Interviewer: The target is a DUF2508 domain-containing protein from Caloranaerobacter, possibly just one domain of it.

Target sequence: MKTLLNVNNLLVNMKDKLIHHKSNEEEFFKALKMAHFEWKEAENYFQNVTDPDLIDFAIYNMEAAKTKYIYLLKEARKKGIKASV

Starting antibody Fv, with heavy (HC) and light (LC) chains each numbered sequentially: VH: DVQLQESGPSLVKPSQTLSLTCSVTGDSITSDVWSWIRKFPGNRLEYMGYVSINGSTGYNPSLKSRISITRDTSKNQYYLDLNSVTTEDTATYYCANLNEGYWGQGTLVTVSA VL: DIVLTQSPATLSVTPGNSVSLSCRASQSVELFLHWYQQKSHESPRLLIKFIKTLESGIPSRFSGSGSGTDFTLSINSVETEDFGMYFCQQDYGLHTTFGGGTKLEIK

Modelled complex:
């Protein structure tokens, strides 16, 4: 539940920034960087998990974080970050 | 305006623990990732580690057995402890928010007998 | 760790001329390559983020380019205030790393 709510809030925030403000590109890059960082943290957690009862959780958490990042990156490219390049 | 300020001793003896404080104003330390970086004589920069939004930490593997990064959210401060220092730990130490590109002014710590 | 190799180590230039500084990564860092300037007795100053996005307040004579593993910081018509150290930085990996730096000095 907490993870699902966080994804929705991030997606809404990114879409608003892409639509409304070029000056908010810095906030968009910060959000992308944070989502990427969270994915890499989840990856590291998976690589260090030792409790067999937590392995599936670690895998699903890592894949959810990766999917969130990739979706946000695709949305950014569709909405204009590629054009600013 | 976000500002970061390092504080702590400028001279530490070998085998002691180097302890530094970063005081942050203008933003909450629970809203982002906060890091420690050091610059050696000869201008080489070394990333030391971070504390993240939820309080989790990550450390440079070269320092992992000696480093601890902690925070006190009520004081809006985060800390570096580096154990068992040697003269090779002489450097200018920076606290930073790398996501925003904000750095403290740096503090030189000399490790000498 | 992702190793960033900067070249040249030192670059001597007459003010008014243009220069390019190189940064090569040991593996792809995608978008996550940034450039810093550090003058004597100052903290590092972010110049360029995400390969080519100029940080607010940075003069337009600075630009970044490249992709994947090979990146360039260009300074068009170097001014005397530009002399100092330049570092690339990646945060694609969980552990940030910095290049060894390029010293830009007056010829």
């Amino acid at each position: 539940m907490k993870t699902l709510l966080n994804v929705n809030n991030l997606l809404v925030n990114m879409k608003d920034k892409l639509i409304h403000h070029k000056s908010n590109e810095e906030e968009f890059f910060k959000a992308l960087k944070m989502a990427h960082f969270e994915w890499k943290e989840a990856e590291n957690y998976f690589q260090n998990v030792t409790d067999p009862d937590l392995i599936d959780f670690a895998i699903y958490n890592m894949e959810a974080a990766k999917t969130k990042y990739i979706y946000l990156l695709k949305e950014a490219r569709k909405k204009g970050i590629k054009a600013s390049v | 305006d976000v500002q970061l300020q390092e504080s702590g001793p400028s001279l530490v003896k070998p085998s002691q623990t180097l302890s530094l404080t970063c005081s942050v104003t203008g933003d909450s330390i629970t809203s982002d990732v906060w890091s420690w970086i050091r610059k050696f004589p000869g201008n080489r920069l070394e990333y030391m580690g971070y504390v993240s939004i939820n309080g989790s930490t990550g450390y440079n593997p070269s320092l992992k057995s000696r480093i601890s990064i902690t925070r006190d959210t009520s004081k809006n401060q985060y800390y570096l402890d580096l154990n068992s220092v040697t003269t090779e730990d002489t450097a200018t130490y920076y606290c930073a928010n790398l996501n925003e590109g904000y750095w403290g002014q740096g503090t030189l710590v000399t490790v000498s007998a | 760790d992702i190793v960033l190799t900067q070249s040249p180590a030192t670059l001597s230039v007459t003010p008014g001329n243009s220069v390019s500084l190189s940064c090569r990564a040991s593996q792809s860092v995608e978008l996550f390559l940034h450039w810093y300037q550090q003058k004597s007795h100052e903290s590092p100053r972010l110049l360029i983020k995400f390969i080519k996005t100029l940080e607010s307040g940075i003069p337009s004579r600075f630009s970044g380019s490249g992709s994947g593993t090979d990146f360039t910081l260009s300074i068009n018509s170097v001014e005397t205030e530009d002399f100092g150290m330049y570092f690339c930085q990646q945060d694609y990996g969980l552990h940030t790393t910095f290049g060894g730096g390029t010293k830009l000095e007056i010829k």

Designer: Every structure and binding outcome here comes from a computer prediction, with nothing measured in an assay.

Interviewer: The first trial is HC D32E+S56N. What do the original residues touch?

Designer: HC D32 forms a salt bridge with the target's K30, and HC S56 hydrogen-bonds to its E41. The variant is predicted to bind about as tightly as the start, which remains the parent, the design to beat. Glutamate keeps the bridge while asparagine only grazes E41, suggesting that this hydrogen bond is dispensable.

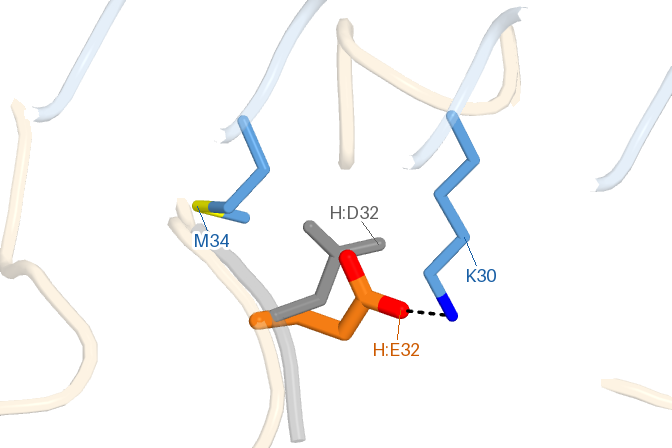
HC D32E near target K30 and M34, with the old side chain gray, the new one orange and target residues blue. Here and below, any dashes link polar atoms that lie close in one sampled model; the text goes by what most predictions agree on, which may be fewer bonds.

Interviewer: What about HC L98I with LC F50W+Y92L+L94V?

Designer: The HC L98 backbone hydrogen-bonds to target K33. LC F50 rests on target F29 and K33, LC Y92 on H36 and K40, and LC L94 on F37, K40, E41 and N44. Predicted binding is much weaker. No reliable pose emerges, so I cannot single out a mutation.

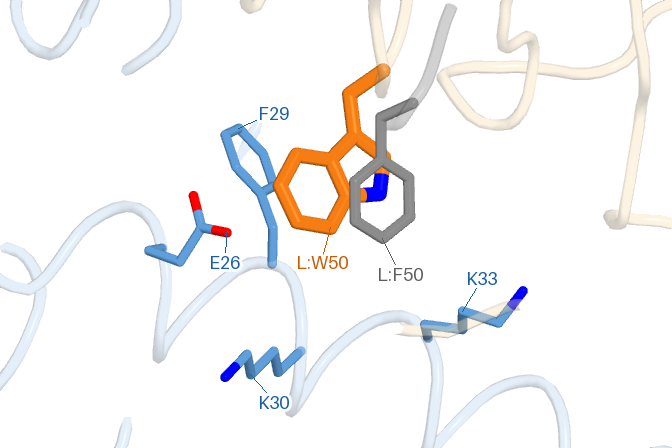
LC F50W with target E26, F29, K30 and K33.

Interviewer: And HC V33Y+L98Q+E100Q with LC L94S?

Designer: Besides those two leucines, this replaces HC V33, which packs against target M34 and F37, and HC E100, which pairs with target K30. It is predicted to bind more weakly. Its placement is uncertain, but tyrosine may crowd the valine's site, and serine offers less nonpolar surface than leucine.

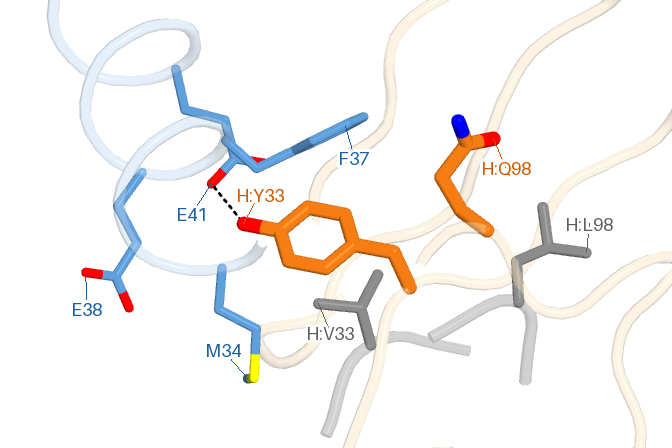
HC V33Y+L98Q with target M34, F37, E38 and E41.

Interviewer: Suppose we take HC D32E+S56D+E100Q with LC L94E.

Designer: That alters both acidic partners of target K30, along with HC S56 and LC L94, which both touch target E41. The variant is predicted to bind far more weakly. There is no dependable pose, though new carboxylates beside E41 could repel it.

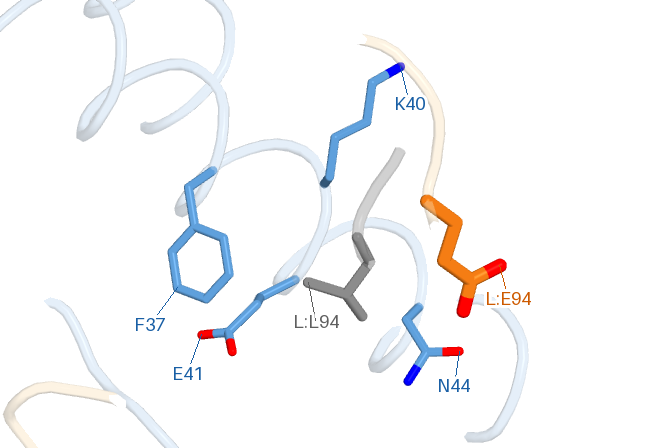
LC L94E with target F37, K40, E41 and N44.

Interviewer: How does HC D32E+N99Y fare?

Designer: HC D32 bridges to target K30, and HC N99 lies against target K33. The pair is predicted to bind more weakly. The bridge survives, and tyrosine reaches target M34 and F37 as well as K33. Since HC D32E was tolerated earlier, I suspect the tyrosine, but its added contacts don't explain the loss.

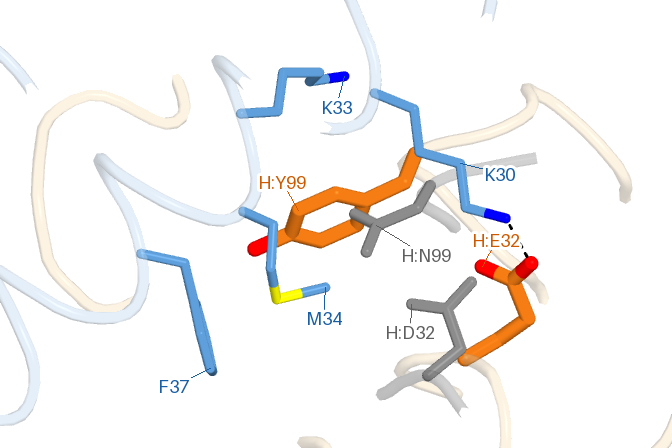
HC N99Y+D32E with target K30, K33, M34 and F37.

Interviewer: Next is HC D32S with LC F32L.

Designer: The aspartate pairs with target K30, while the phenylalanine sits against target K33, H36 and Y69. Binding is predicted to be much weaker. No clear pose results; losing the charge, the flat aromatic face or both could be responsible.

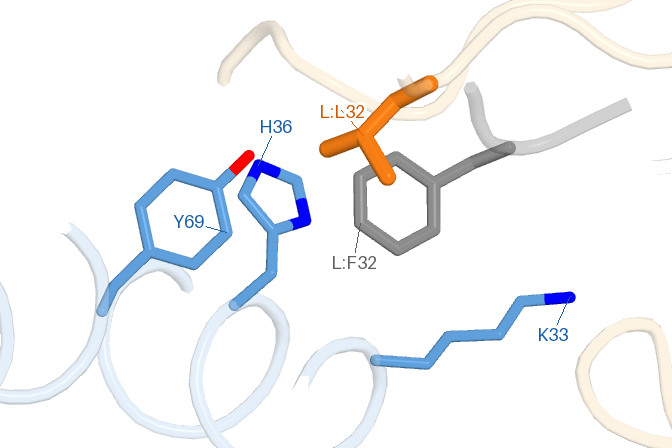
LC F32L with target K33, H36 and Y69.

Interviewer: What happens with HC V33I+Y50V+S52Y and LC L94W?

Designer: All the original residues touch target F37, and HC Y50 also hydrogen-bonds to target E41. This design is predicted to bind far more weakly. It has no trustworthy pose, but redistributing so much bulk probably spoils the fit around the F37 ring.

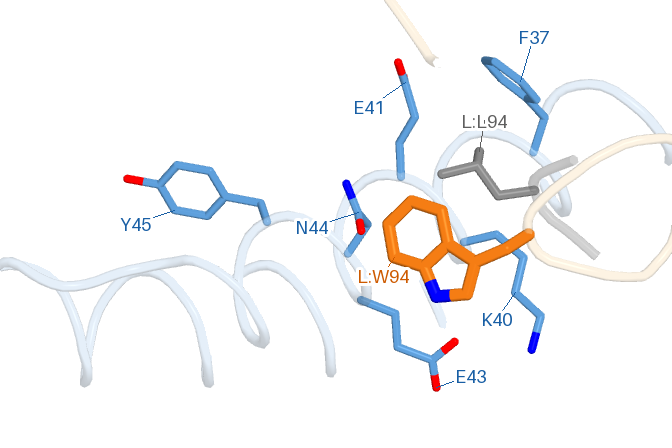
LC L94W overlaid on the parent's pose, near target F37, K40, E41 and N44.

Interviewer: Take HC S56N with LC Y92W.

Designer: The serine hydrogen-bonds to target E41, and the tyrosine lies on target H36 and K40. The variant is predicted to bind more tightly and becomes the parent. LC W92 keeps those contacts, adds target W39 and makes a hydrogen bond involving backbone with H36. HC N56 hardly reaches E41 and appeared in a neutral trial before, so the broader indole ring is the likelier cause. An unfavorable approach of LC E55 to target E26 also disappears.

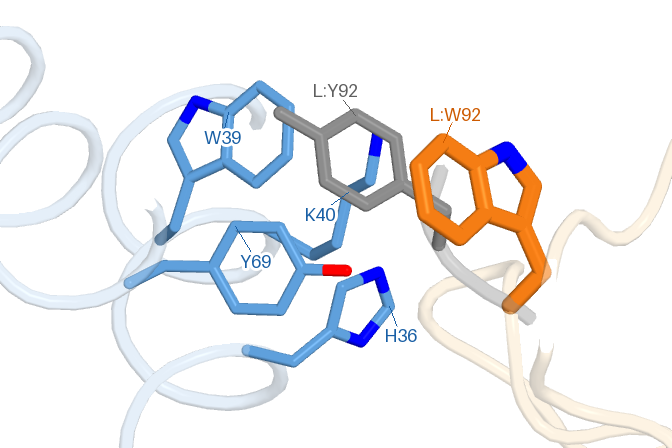
LC Y92W with target H36, W39, K40 and Y69.

Interviewer: From that parent, what does HC G26E with LC F50K do?

Designer: HC G26 has no stable contact, whereas LC F50 now covers target F29, L32 and K33. The prediction is that it binds more weakly. The glutamate makes no steady contact either, and the lysine retains only F29. HC L98 and N99 also lose target K33. A positive charge plausibly suits that lysine's neighborhood less than a ring does.

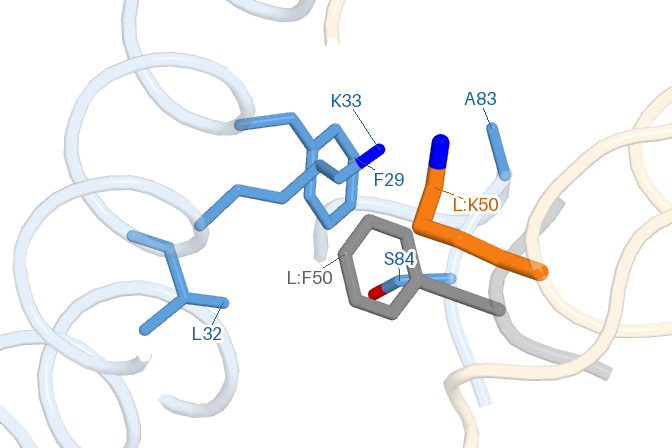
LC F50K with target F29, L32 and K33.

Interviewer: And HC N56K+Y102P with LC F32Y+L94F?

Designer: HC N56 and Y102 just brush target E41 and K22, respectively. LC F32 packs against target K33, H36 and Y69, and LC L94 against the patch from F37 to N44. Together the mutations are predicted to weaken binding greatly. Without a credible pose, I cannot separate the larger rings from the new charge or proline's backbone constraint.

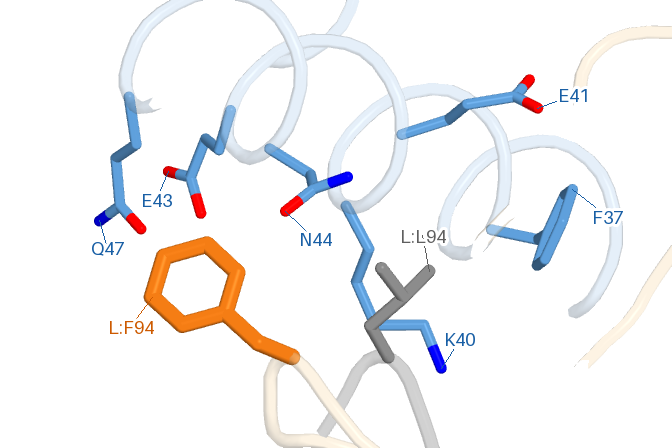
LC L94F with target F37, K40, E41 and N44.

Interviewer: Consider HC E100Q with LC K52E.

Designer: HC E100 makes salt bridges with target K22 and K30, and LC K52 touches A83 in a target loop. Predicted binding is essentially unchanged, so the parent stays. Glutamine still packs against K30, and glutamate shifts to target K82. New hydrogen bonds, from HC S52 to target E41 and LC H34 to target K33, may offset the lost bridges.

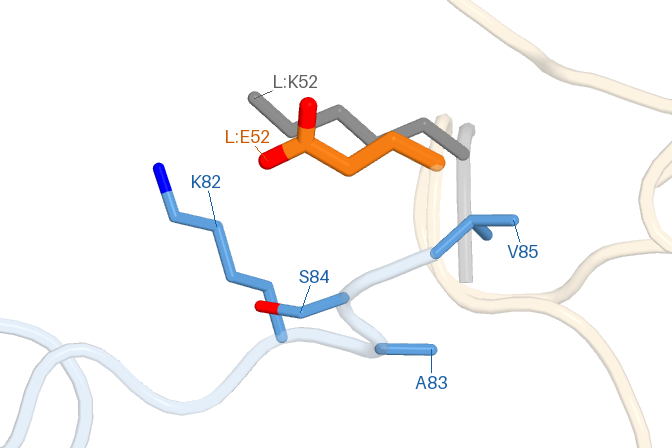
LC K52E with target K82, A83, S84 and V85.

Interviewer: What of HC I29L+D32E+I53A with LC L31M?

Designer: HC I29 has no lasting contact, HC D32 pairs with target K30, HC I53 touches target M34, and LC L31 meets target A83 and S84. The variant is predicted to bind about as well as the parent, which is kept. The K30 bridge persists, alanine loses M34, and methionine only skims target L32 and L73. Those lost contacts seem peripheral, though a regained bridge from LC K49 to target E26 may compensate.

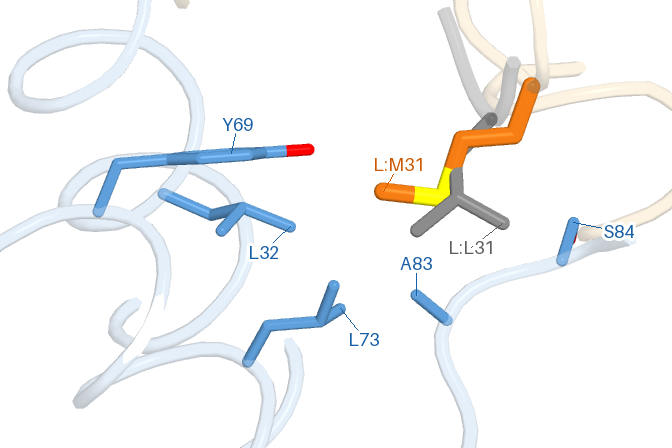
LC L31M with target L32, L73, A83 and S84.

Interviewer: Then comes HC V33N+I53M with LC F50M+L94E.

Designer: These are all nonpolar contacts: HC V33 and I53 on target M34, with the valine also on F37, LC F50 on F29, L32 and K33, and LC L94 on F37 through N44. The result is predicted to bind much more weakly. Both HC positions lose M34, LC M50 loses L32, and LC E94 merely grazes target K40 and Q47. Hydrogen bonds appear elsewhere, but apparently cannot replace the packing.

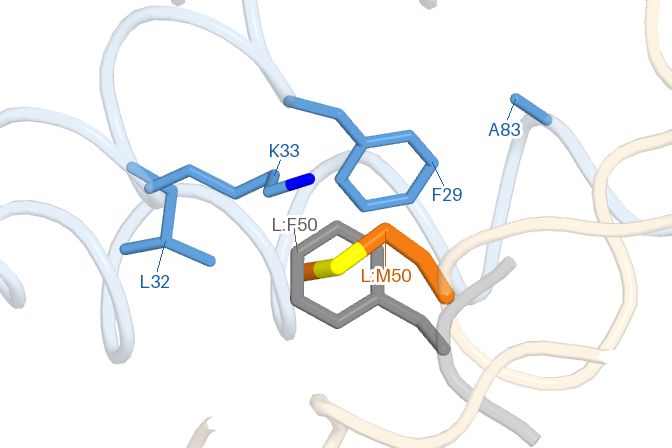
LC F50M with target F29, L32, K33 and A83.

Interviewer: How about HC Y50N+S52Y?

Designer: Both residues lie against target F37, with the tyrosine's hydroxyl well suited to its hydrogen bond with target E41. Far weaker binding is predicted. The pose is unresolved, but a ring at HC 52 evidently doesn't substitute for one at HC 50, and it may not fit where serine does.

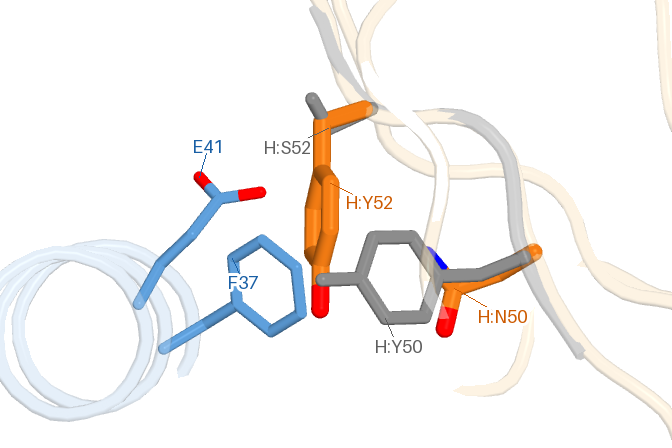
HC S52Y+Y50N overlaid on the parent's pose, with target F37 and E41.

Interviewer: What about HC N54H+E100Q with LC K52E+T53N?

Designer: HC N54 has no steady partner, and HC E100 bridges to target K22 and K30. LC K52 touches target A83, and LC T53 target F29. This combination is predicted to bind more tightly, and it becomes the parent. HC H54 hydrogen-bonds to target E38, while LC N53 keeps F29 and hydrogen-bonds to the backbone of target K82. HC Q100 rests on K30 and LC E52 on K82, as when that pair was neutral. The gain therefore probably comes from the histidine, the asparagine or both.

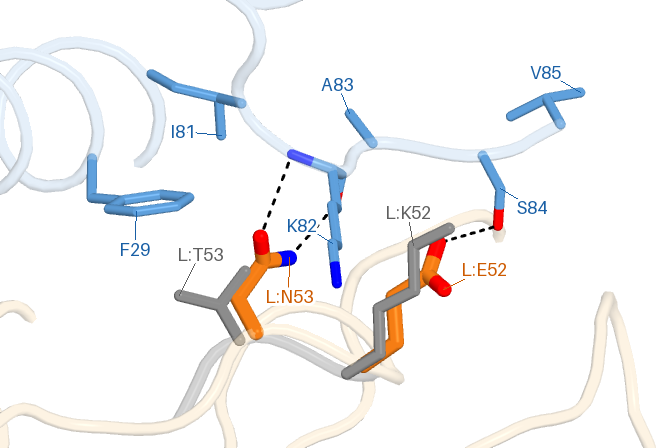
LC K52E+T53N with target F29, I81, K82 and A83.

Interviewer: On that parent, we have HC D32G+I53D with LC L31W+F32I.

Designer: HC D32 bridges to target K30 and touches M34, and HC I53 brushes target M34 and E38. LC L31 sits on target A83, and LC F32 on H36 and Y69. The design is predicted to bind much more weakly. No firm pose is available, but it removes the same charge and ring as HC D32S with LC F32L, and may put an acid near E38.

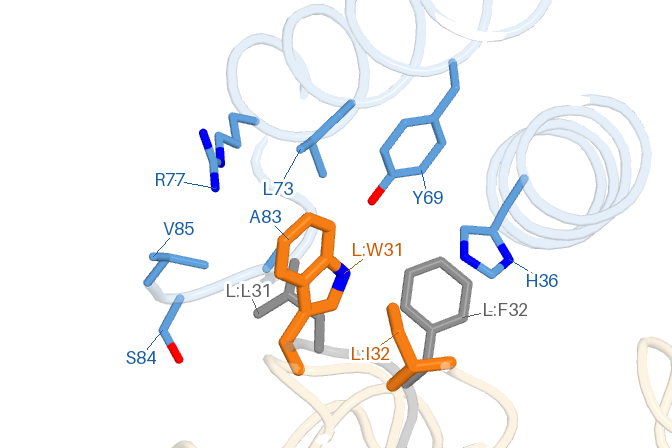
LC L31W+F32I overlaid on the parent's pose, with target H36, Y69, L73 and A83.

Interviewer: And HC N56G with LC N53K?

Designer: HC N56 has only a glancing contact with target E41, while LC N53 touches target F29 and bonds to the K82 backbone. The pair is predicted to bind more weakly. Glycine makes no steady contact, and lysine keeps F29 but trades the backbone bond for a salt bridge with target E25. HC H54 also loses target E38. The new bridge seems not to repay those hydrogen bonds.

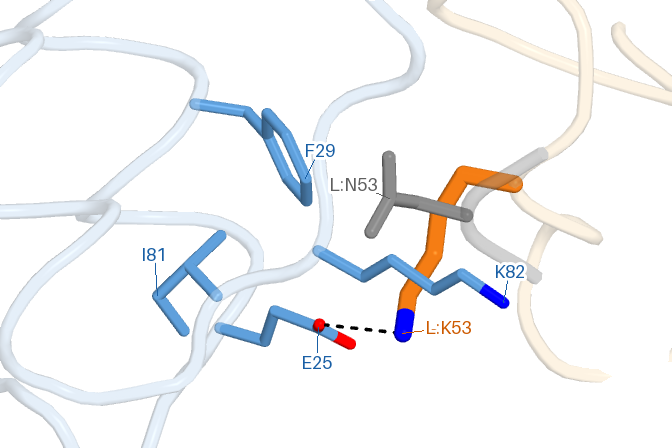
LC N53K with target E25, F29, I81 and K82.

Interviewer: What does HC S52T with LC L94F give?

Designer: Both original residues touch target F37, and the leucine also spans target K40, E41 and N44. Predicted binding is far weaker. Threonine keeps F37, but phenylalanine holds only K40 and N44. LC W92 loses K40 and HC H54 loses target E38, suggesting that the extra bulk shifts the antibody.

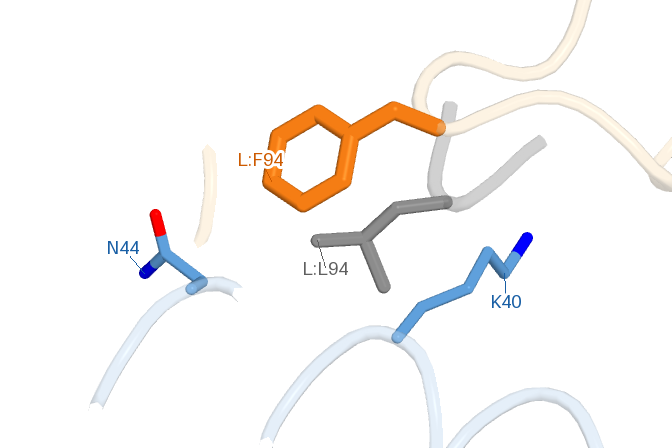
LC L94F with target K40 and N44, the parent overlaid on the variant's pose.

Interviewer: Which design is best overall?

Designer: The one carrying HC N54H+S56N+E100Q and LC K52E+T53N+Y92W. It is predicted to bind much more tightly than the start, with moderate confidence in the modelled interface.

Final sequence: VH: DVQLQESGPSLVKPSQTLSLTCSVTGDSITSDVWSWIRKFPGNRLEYMGYVSIHGNTGYNPSLKSRISITRDTSKNQYYLDLNSVTTEDTATYYCANLNQGYWGQGTLVTVSA VL: DIVLTQSPATLSVTPGNSVSLSCRASQSVELFLHWYQQKSHESPRLLIKFIENLESGIPSRFSGSGSGTDFTLSINSVETEDFGMYFCQQDWGLHTTFGGGTKLEIK

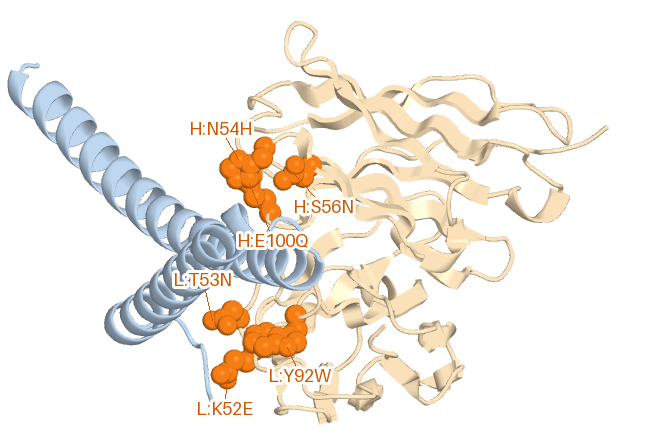
The final complex, target pale blue and binder pale orange, with side chains that differ from the start as orange spheres.

Interviewer: So what does this target want from a binder?

Designer: The predictions favor close packing along its helical face. Target F37 is best surrounded by compact HC V33 and S52, aromatic HC Y50, and LC L94. Every variant replacing that leucine is predicted to bind more weakly, although none changes it alone. Rings are favored at LC 50, over target F29, L32 and K33, and at LC 32, against H36 and Y69. Tryptophan at LC 92 extends the packing to target W39.

Among polar contacts, the predictions favor an acid at HC 32 for target K30, while HC 100 can be neutral. LC D91's salt bridge with target K33 persists but is never tested. At the edges, HC H54 and LC N53 supply hydrogen bonds to target E38 and the K82 backbone. Since the mutations come in groups, the cautions are inferences: avoid extra bulk around target F37, new acids beside E41, and lysine at LC 50 or 53.